Designing a minibinder against a DUF306 domain protein

An arginine on a loop of the target sits where two parts of the binder meet, touched by the N-terminal end on one side and a strand on the other. The target is a DUF306 domain-containing protein from Alphaproteobacteria, and the starting design is an 82-residue minibinder.

Target sequence: MKSIFFLLIFFTFSLNAKELTFKSTGKLIRNEVTEFPDGGKFISFKHEGGFETNIGKYGRYQCNGSILYNKQSALENMFFACRNIDQNGDIFISMGKRKKGSDLDRAVGQTNIIDAEGFWKNYIGYKCTYSVVYVEEIVFSPVKCKN

Starting binder: MEITKLEHLEIFEALNDEQMDKANDAMDAVENDPDSEDLEKDGNGDYYFAKIADGLYLKIAADGTSATFVTEEEKEAALAAA

That arginine is target Arg106. Below, edits and unqualified residues belong to the binder, and each variant is compared with the parent, the best design so far. All structures and outcomes here are computed, and none comes from an experiment.

1. Bearing K5A+D21N, the binder is predicted to bind less strongly. Lys5, in the first helix, makes a salt bridge with target Asp105, lies against target Val133 and hydrogen-bonds to the backbone of target Tyr134. Alanine does none of this. Asn21 reduces a salt bridge with target Lys146 to a hydrogen bond, so either lost charge pair could matter. The parent stays.

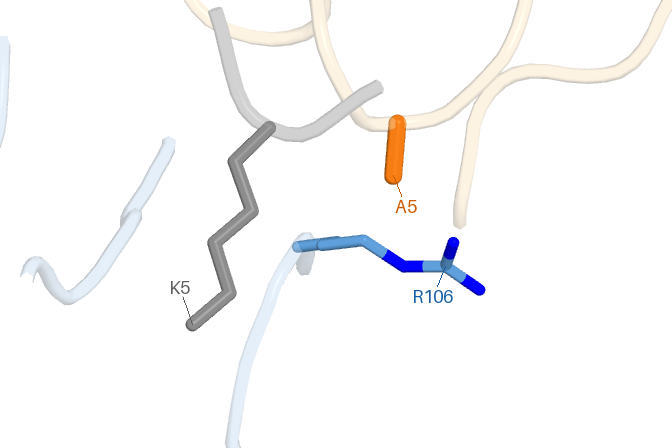
K5A near target Arg106, with the old binder laid onto the new pose, the old side chain gray, the new one orange and target residues blue. In every panel, a dashed line is a polar contact in that particular model; the description keeps to bonds found in a majority of the models.

2. The A61G+A67G variant looks, in prediction, like a better binder than the parent. Ala61 rests on target Gly101, whereas Gly61 only grazes that loop. Position 67, in the third strand, keeps its backbone hydrogen bond with target Val108. Removing a methyl group may ease the fit, but the contacts give no clear explanation. Both edits are carried forward.

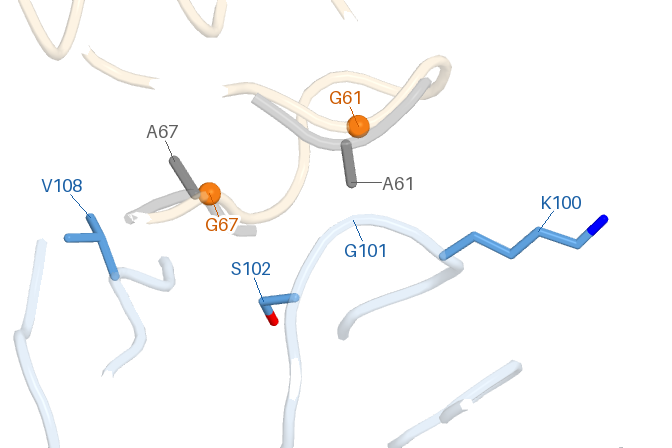
A61G+A67G with target Lys100, Gly101, Ser102 and Val108.

3. With K5L+S66L introduced, predicted affinity falls sharply. Leu5 still touches target Asp105 and Val133 but cannot make lysine's salt bridge or hydrogen bond. In a binder loop, Leu66 covers more surface than serine but gives up the hydrogen bond to target Ser102, and Thr68 loses its bond to the target Arg106 backbone. Extra nonpolar contact seems a poor exchange for these polar links. Neither edit is kept.

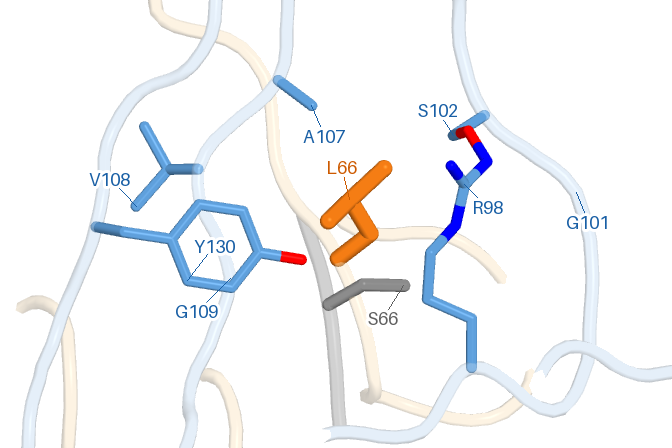
S66L among target Arg98, Ser102, Ala107 and Val108.

4. H8Y+K59T is predicted to be about neutral for binding. In the first helix, Tyr8 trades histidine's hydrogen bond to target Ser131 for bonds to the backbone of target Arg106 and Ala107, and reaches target Val108 and Val133. Position 59 only brushes target Gly101 with either side chain. Losses elsewhere, including Asp63's contact with target Lys99, may offset the gains. The parent is unchanged.

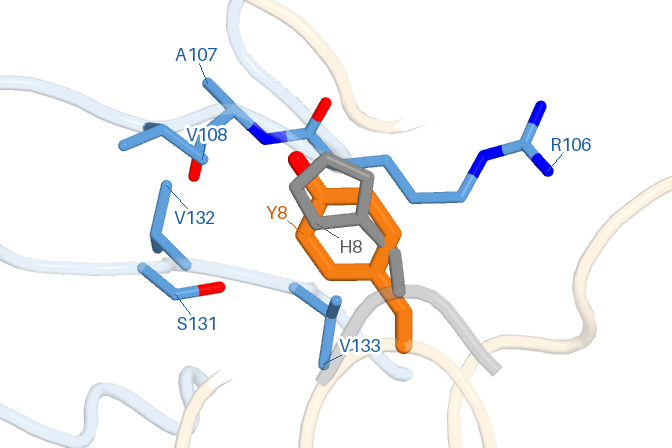
H8Y with target Arg106, Ala107, Val108, Ser131 and Val133.

5. The computed consequence of F12I+M20S is a large loss of binding. Phe12 extends from the first helix across target Thr129 to Ser131 and Pro142 to Lys144. Of that patch, the smaller isoleucine covers only Ser131 and Pro142. In the second helix, Ser20 gains a hydrogen bond to target Glu19 but loses methionine's contact with target Thr129. Thinner packing is the likely cause, and both edits are dropped.

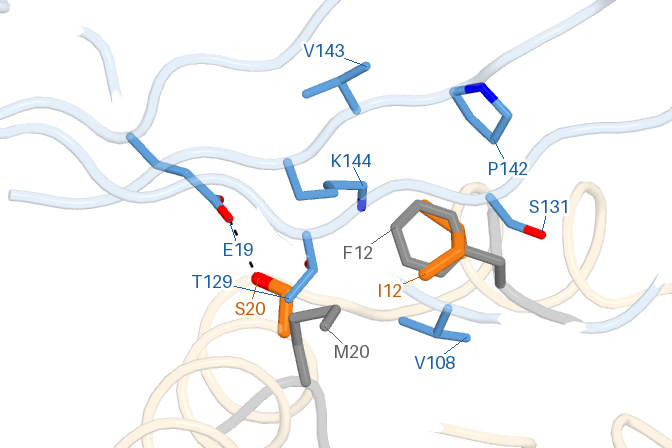
F12I+M20S with target Glu19, Thr129, Ser131, Pro142 and Lys144.

6. Bearing I3V+K5V+F69L, the binder is expected to bind much less strongly. Val3 preserves the backbone hydrogen bond to target Arg106, and Leu69 still meets target Val108. Val5 retains target Val133 but loses the links to target Asp105 and Tyr134. This makes position 5 the leading suspect, though it is not tested alone. The parent stands.

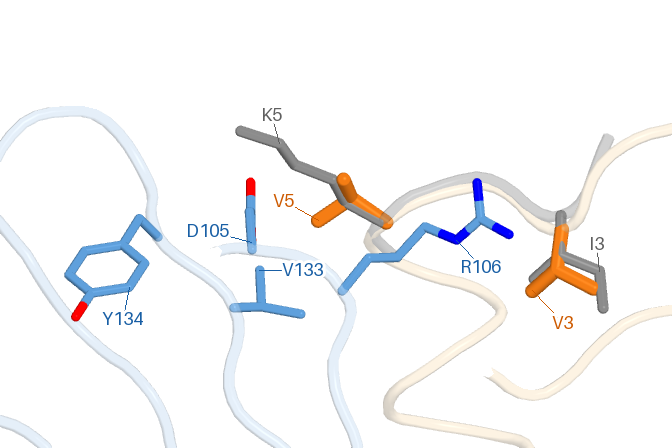
I3V+K5V beside target Asp105, Arg106, Val133 and Tyr134.

7. The K59R+T68V variant is modelled as a better binder than the parent. Thr68, in the third strand, hydrogen-bonds to the target Arg106 backbone. Valine, similar in shape but nonpolar, instead nestles against target Ser102 and Arg106, which may suit the carbon-rich stem of that arginine. Arg59, in the second strand, brings a like charge near the same residue, with no evident benefit. Leu9 also gains contact with target Ser131 and Val132. This variant becomes the parent.

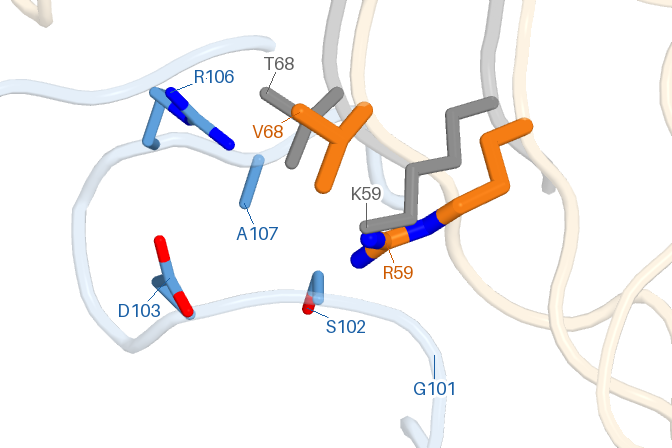
K59R+T68V with target Gly101, Ser102 and Arg106.

8. With A23V+G67A+A78I introduced, computed affinity rises. Val23, in the second helix, just reaches target Val108 and Thr129, where alanine has no lasting contact. Restored Ala67 keeps the backbone bond to target Val108, and Ile78, in the third helix, makes no stable contact with the target. Arg59 and Ser66 gain hydrogen bonds to the backbone of target Gly101 and Ser102, respectively, suggesting a better seat on that loop. All three edits are kept.

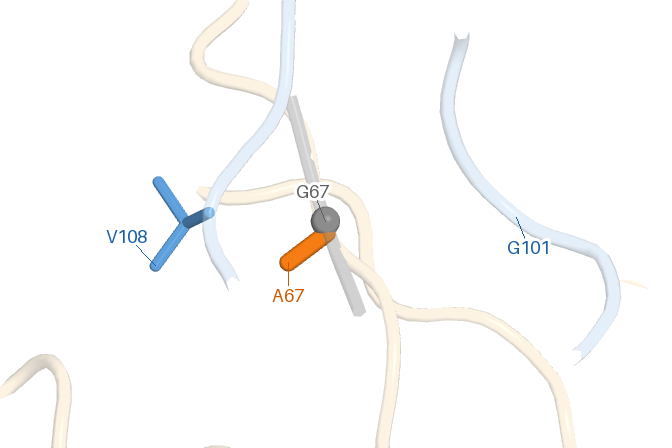
G67A with target Gly101 and Val108.

9. F12M+E13K+D63E is predicted to be strongly unfavorable for binding. Met12 touches the same residues as phenylalanine, though without a rigid, flat ring. Lys13 reverses a charge in the first helix and removes the salt bridge to target Lys23. Glu63 adds a salt bridge from its loop to target Lys99, which apparently cannot compensate. The parent is retained.

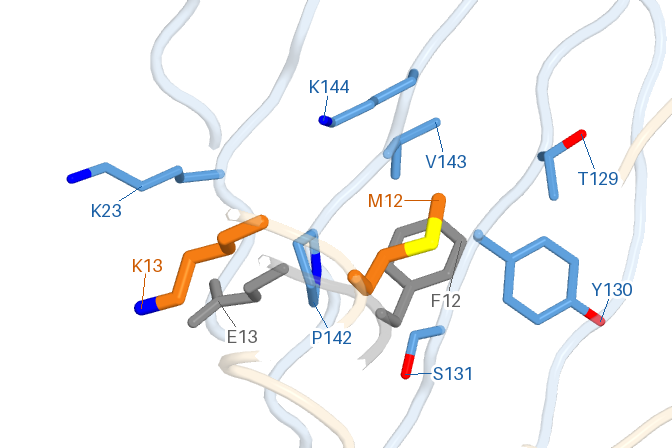
F12M+E13K with target Lys23, Thr129, Tyr130, Pro142 and Lys144.

10. For K5Q+G61V, the modelled result is a large loss of binding. Gln5 keeps the contact with target Val133 and the bond to target Tyr134, but cannot pair by charge with target Asp105. Val61 puts bulk against target Gly101, while Arg59 and Ser66 lose bonds to the backbone of target Gly101 and Lys99. Both the missing charge and crowding of the loop are plausible causes. Neither edit goes forward.

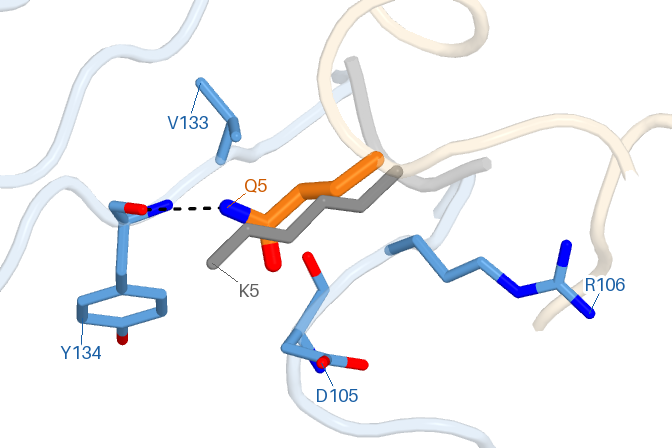
K5Q with target Asp105, Arg106, Val133 and Tyr134.

11. Bearing A67N+V68Q, the binder is predicted to bind far less strongly. Asn67 adds packing and a hydrogen bond at target Val108. Gln68 bonds to target Asp103 but gives up valine's contact with target Ser102. Elsewhere, Leu9 leaves target Ser131 and Val132, and Arg59 loses its bond to target Gly101. Larger polar groups on this strand may unsettle the wider fit. The parent stays.

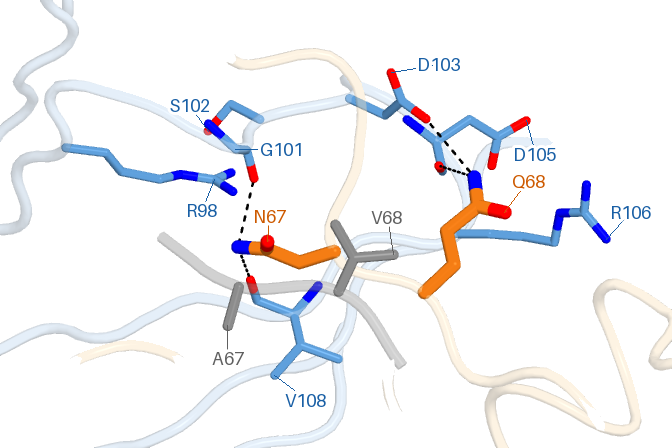
A67N+V68Q with target Ser102, Asp103, Arg106 and Val108.

12. The Y48G+S66E variant looks, by computation, like a much worse binder than the parent. Ser66 lies against target Arg98 and Gly101 and hydrogen-bonds to target Lys99 and Ser102, whereas glutamate only skims the loop. Position 48, in the first strand, has no lasting target contact either way, but glycine there could destabilize the binder's own sheet. Both edits are discarded.

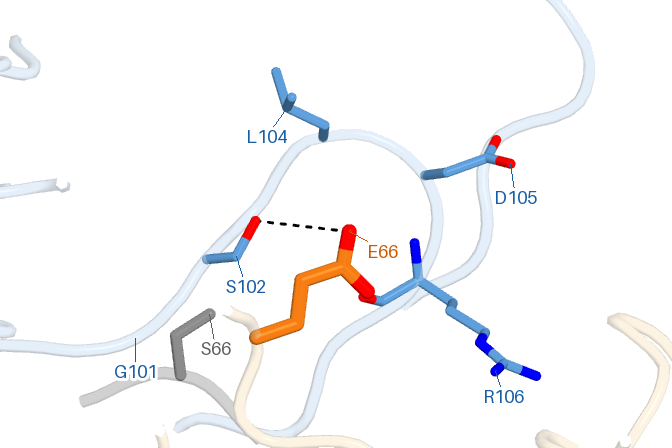
S66E near target Gly101, Ser102, Leu104 and Arg106, with the old binder laid onto the new pose.

13. With V23N+S66E introduced, expected affinity drops steeply. This time Glu66 forms a salt bridge with target Arg98 and bonds to target Ser102, but it lacks serine's links to target Lys99 and Gly101, and Val68 leaves target Arg106. Asn23, like valine, hardly meets the target. A long side chain at 66 may fit poorly even when its charge finds a partner. The parent is unchanged.

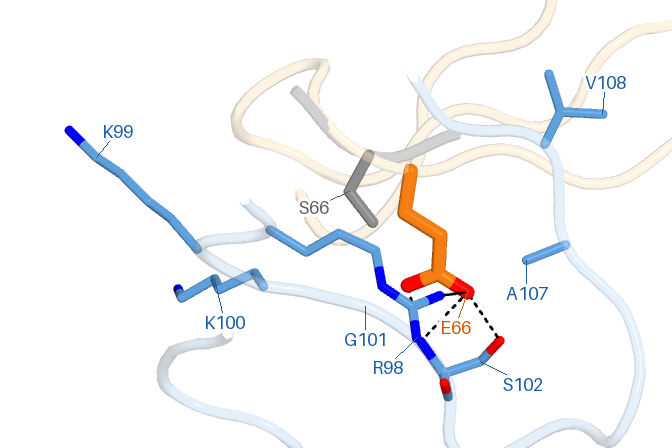
S66E with target Arg98, Lys99, Gly101 and Ser102.

14. M27L+V68T is strongly unfavorable for predicted binding. Leu27, in the second helix, touches target Gln110 as methionine does. Thr68 loses valine's packing and only grazes target Arg106, while Arg59 and Ser66 lose their bonds to the backbone of target Gly101 and Ser102. With variant 7, this suggests a preference for a nonpolar residue at 68. Neither edit is kept.

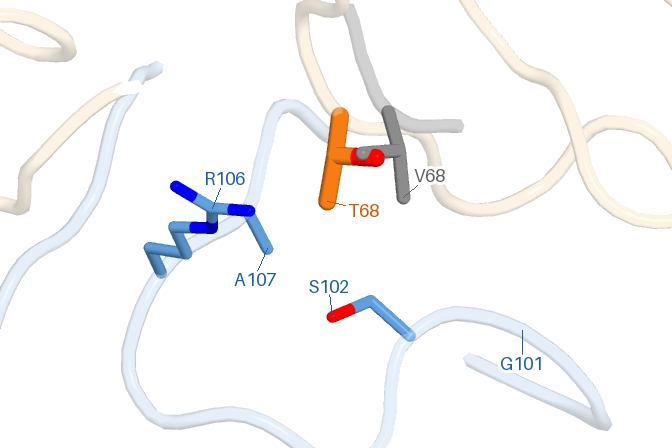
V68T with target Gly101, Ser102, Arg106 and Ala107.

15. The predicted effect of I3Q+M20D+A67N on complex formation is a large loss. Gln3 no longer makes the backbone bond to target Arg106. Asp20 gains a salt bridge with target Lys144 but leaves target Thr129. Asn67 again adds contact with target Val108, while neighboring Ser66 loses its packing against target Arg98 and a bond to target Ser102. The new polar links seem not to repay these losses, and the parent stands.

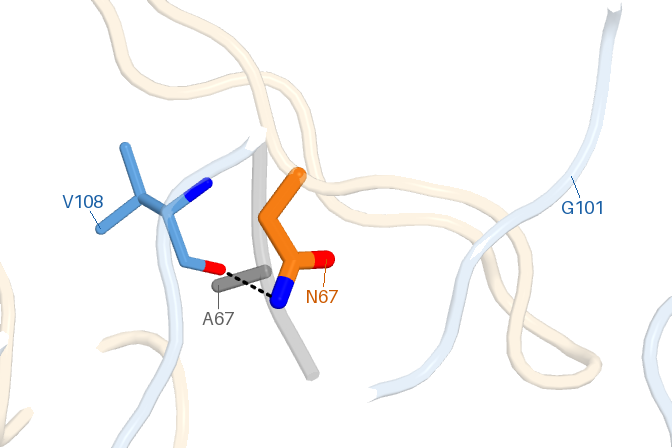
A67N with target Gly101 and Val108.

16. Bearing V23L+A62L, the binder is computed to bind much less strongly. Leu23 meets target Val108 more fully than valine, and loop residue 62 remains at the fringe of target Lys100. Arg59 and Ser66 lose their bonds to the backbone of target Gly101 and Ser102. Added bulk may shift the binder, although the edited residues' own contacts do not explain the result. The edits are dropped.

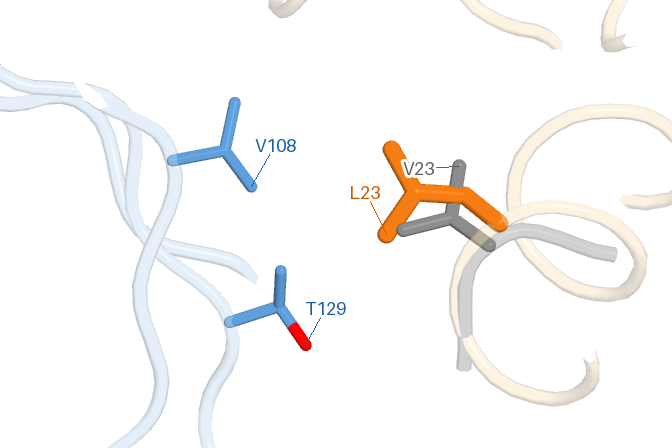
V23L with target Val108 and Thr129.

17. The I3K+K5Y+L9H variant is modelled as a far worse binder than the parent. Lys3 loses the backbone bond to target Arg106, and Tyr5 leans on target Asp105 and Arg106 without lysine's polar links. His9, in the first helix, hydrogen-bonds to target Ser131 but puts a polar ring against nonpolar target Val133 and Pro142. His8 and Phe12 also lose hydrogen bonds, suggesting that the whole helix sits less well. The parent is retained.

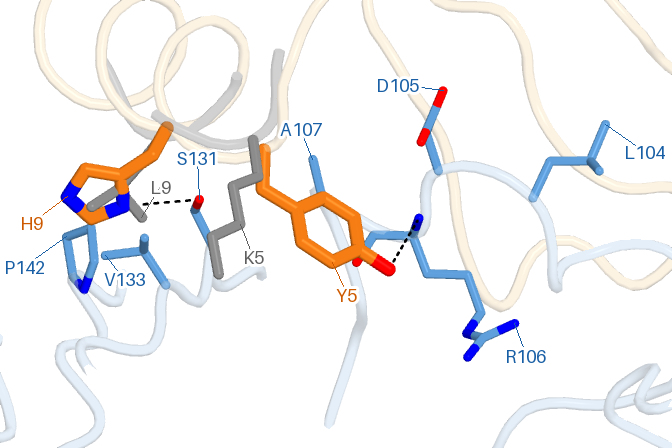
K5Y+L9H with target Asp105, Arg106, Ser131, Val133 and Pro142.

The best design is variant 8, which is predicted to bind far better than the start. It carries A23V+K59R+A61G+T68V+A78I, with position 67 back at alanine.

Final binder: MEITKLEHLEIFEALNDEQMDKVNDAMDAVENDPDSEDLEKDGNGDYYFAKIADGLYLRIGADGTSAVFVTEEEKEAILAAA

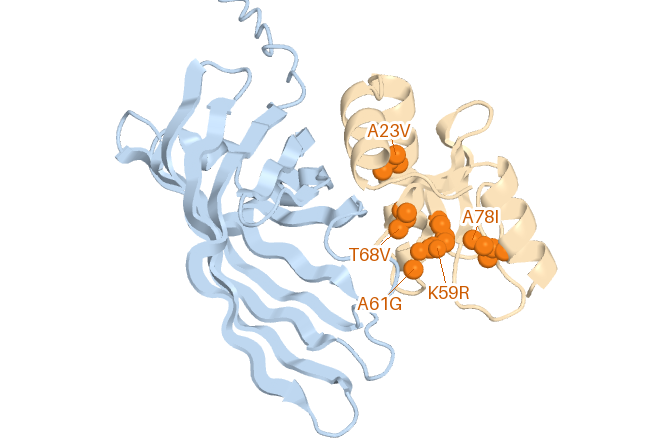
The final complex, with the target pale blue, the binder pale orange and the side chains that differ from the start as orange spheres.

What this target wants must be inferred, since every variant combines edits. On the first helix, the predictions favor lysine at 5, paired with target Asp105: every replacement loses that salt bridge and appears in a poorer variant. They also favor nonpolar Leu9 and aromatic Phe12 over the patch around target Ser131 and Pro142, with Met20 reaching target Thr129 from the second helix. Acidic Glu13 and Asp21 suit target Lys23 and Lys146, while position 8 appears to tolerate tyrosine.

Along the target stretch from Lys99 to Val108, the predictions favor compact residues: glycine at 61, a hydrogen-bonding serine at 66, alanine or glycine at 67 where the backbones pair, and nonpolar valine at 68 against target Arg106. Valine at 23 accompanies better results than leucine or asparagine. The changes to avoid, by these predictions, are breaking the existing charge pairs, thinning the helices' nonpolar packing, and adding bulk at 61, 62, 66 or 67, even when the larger side chain offers a new hydrogen bond or salt bridge.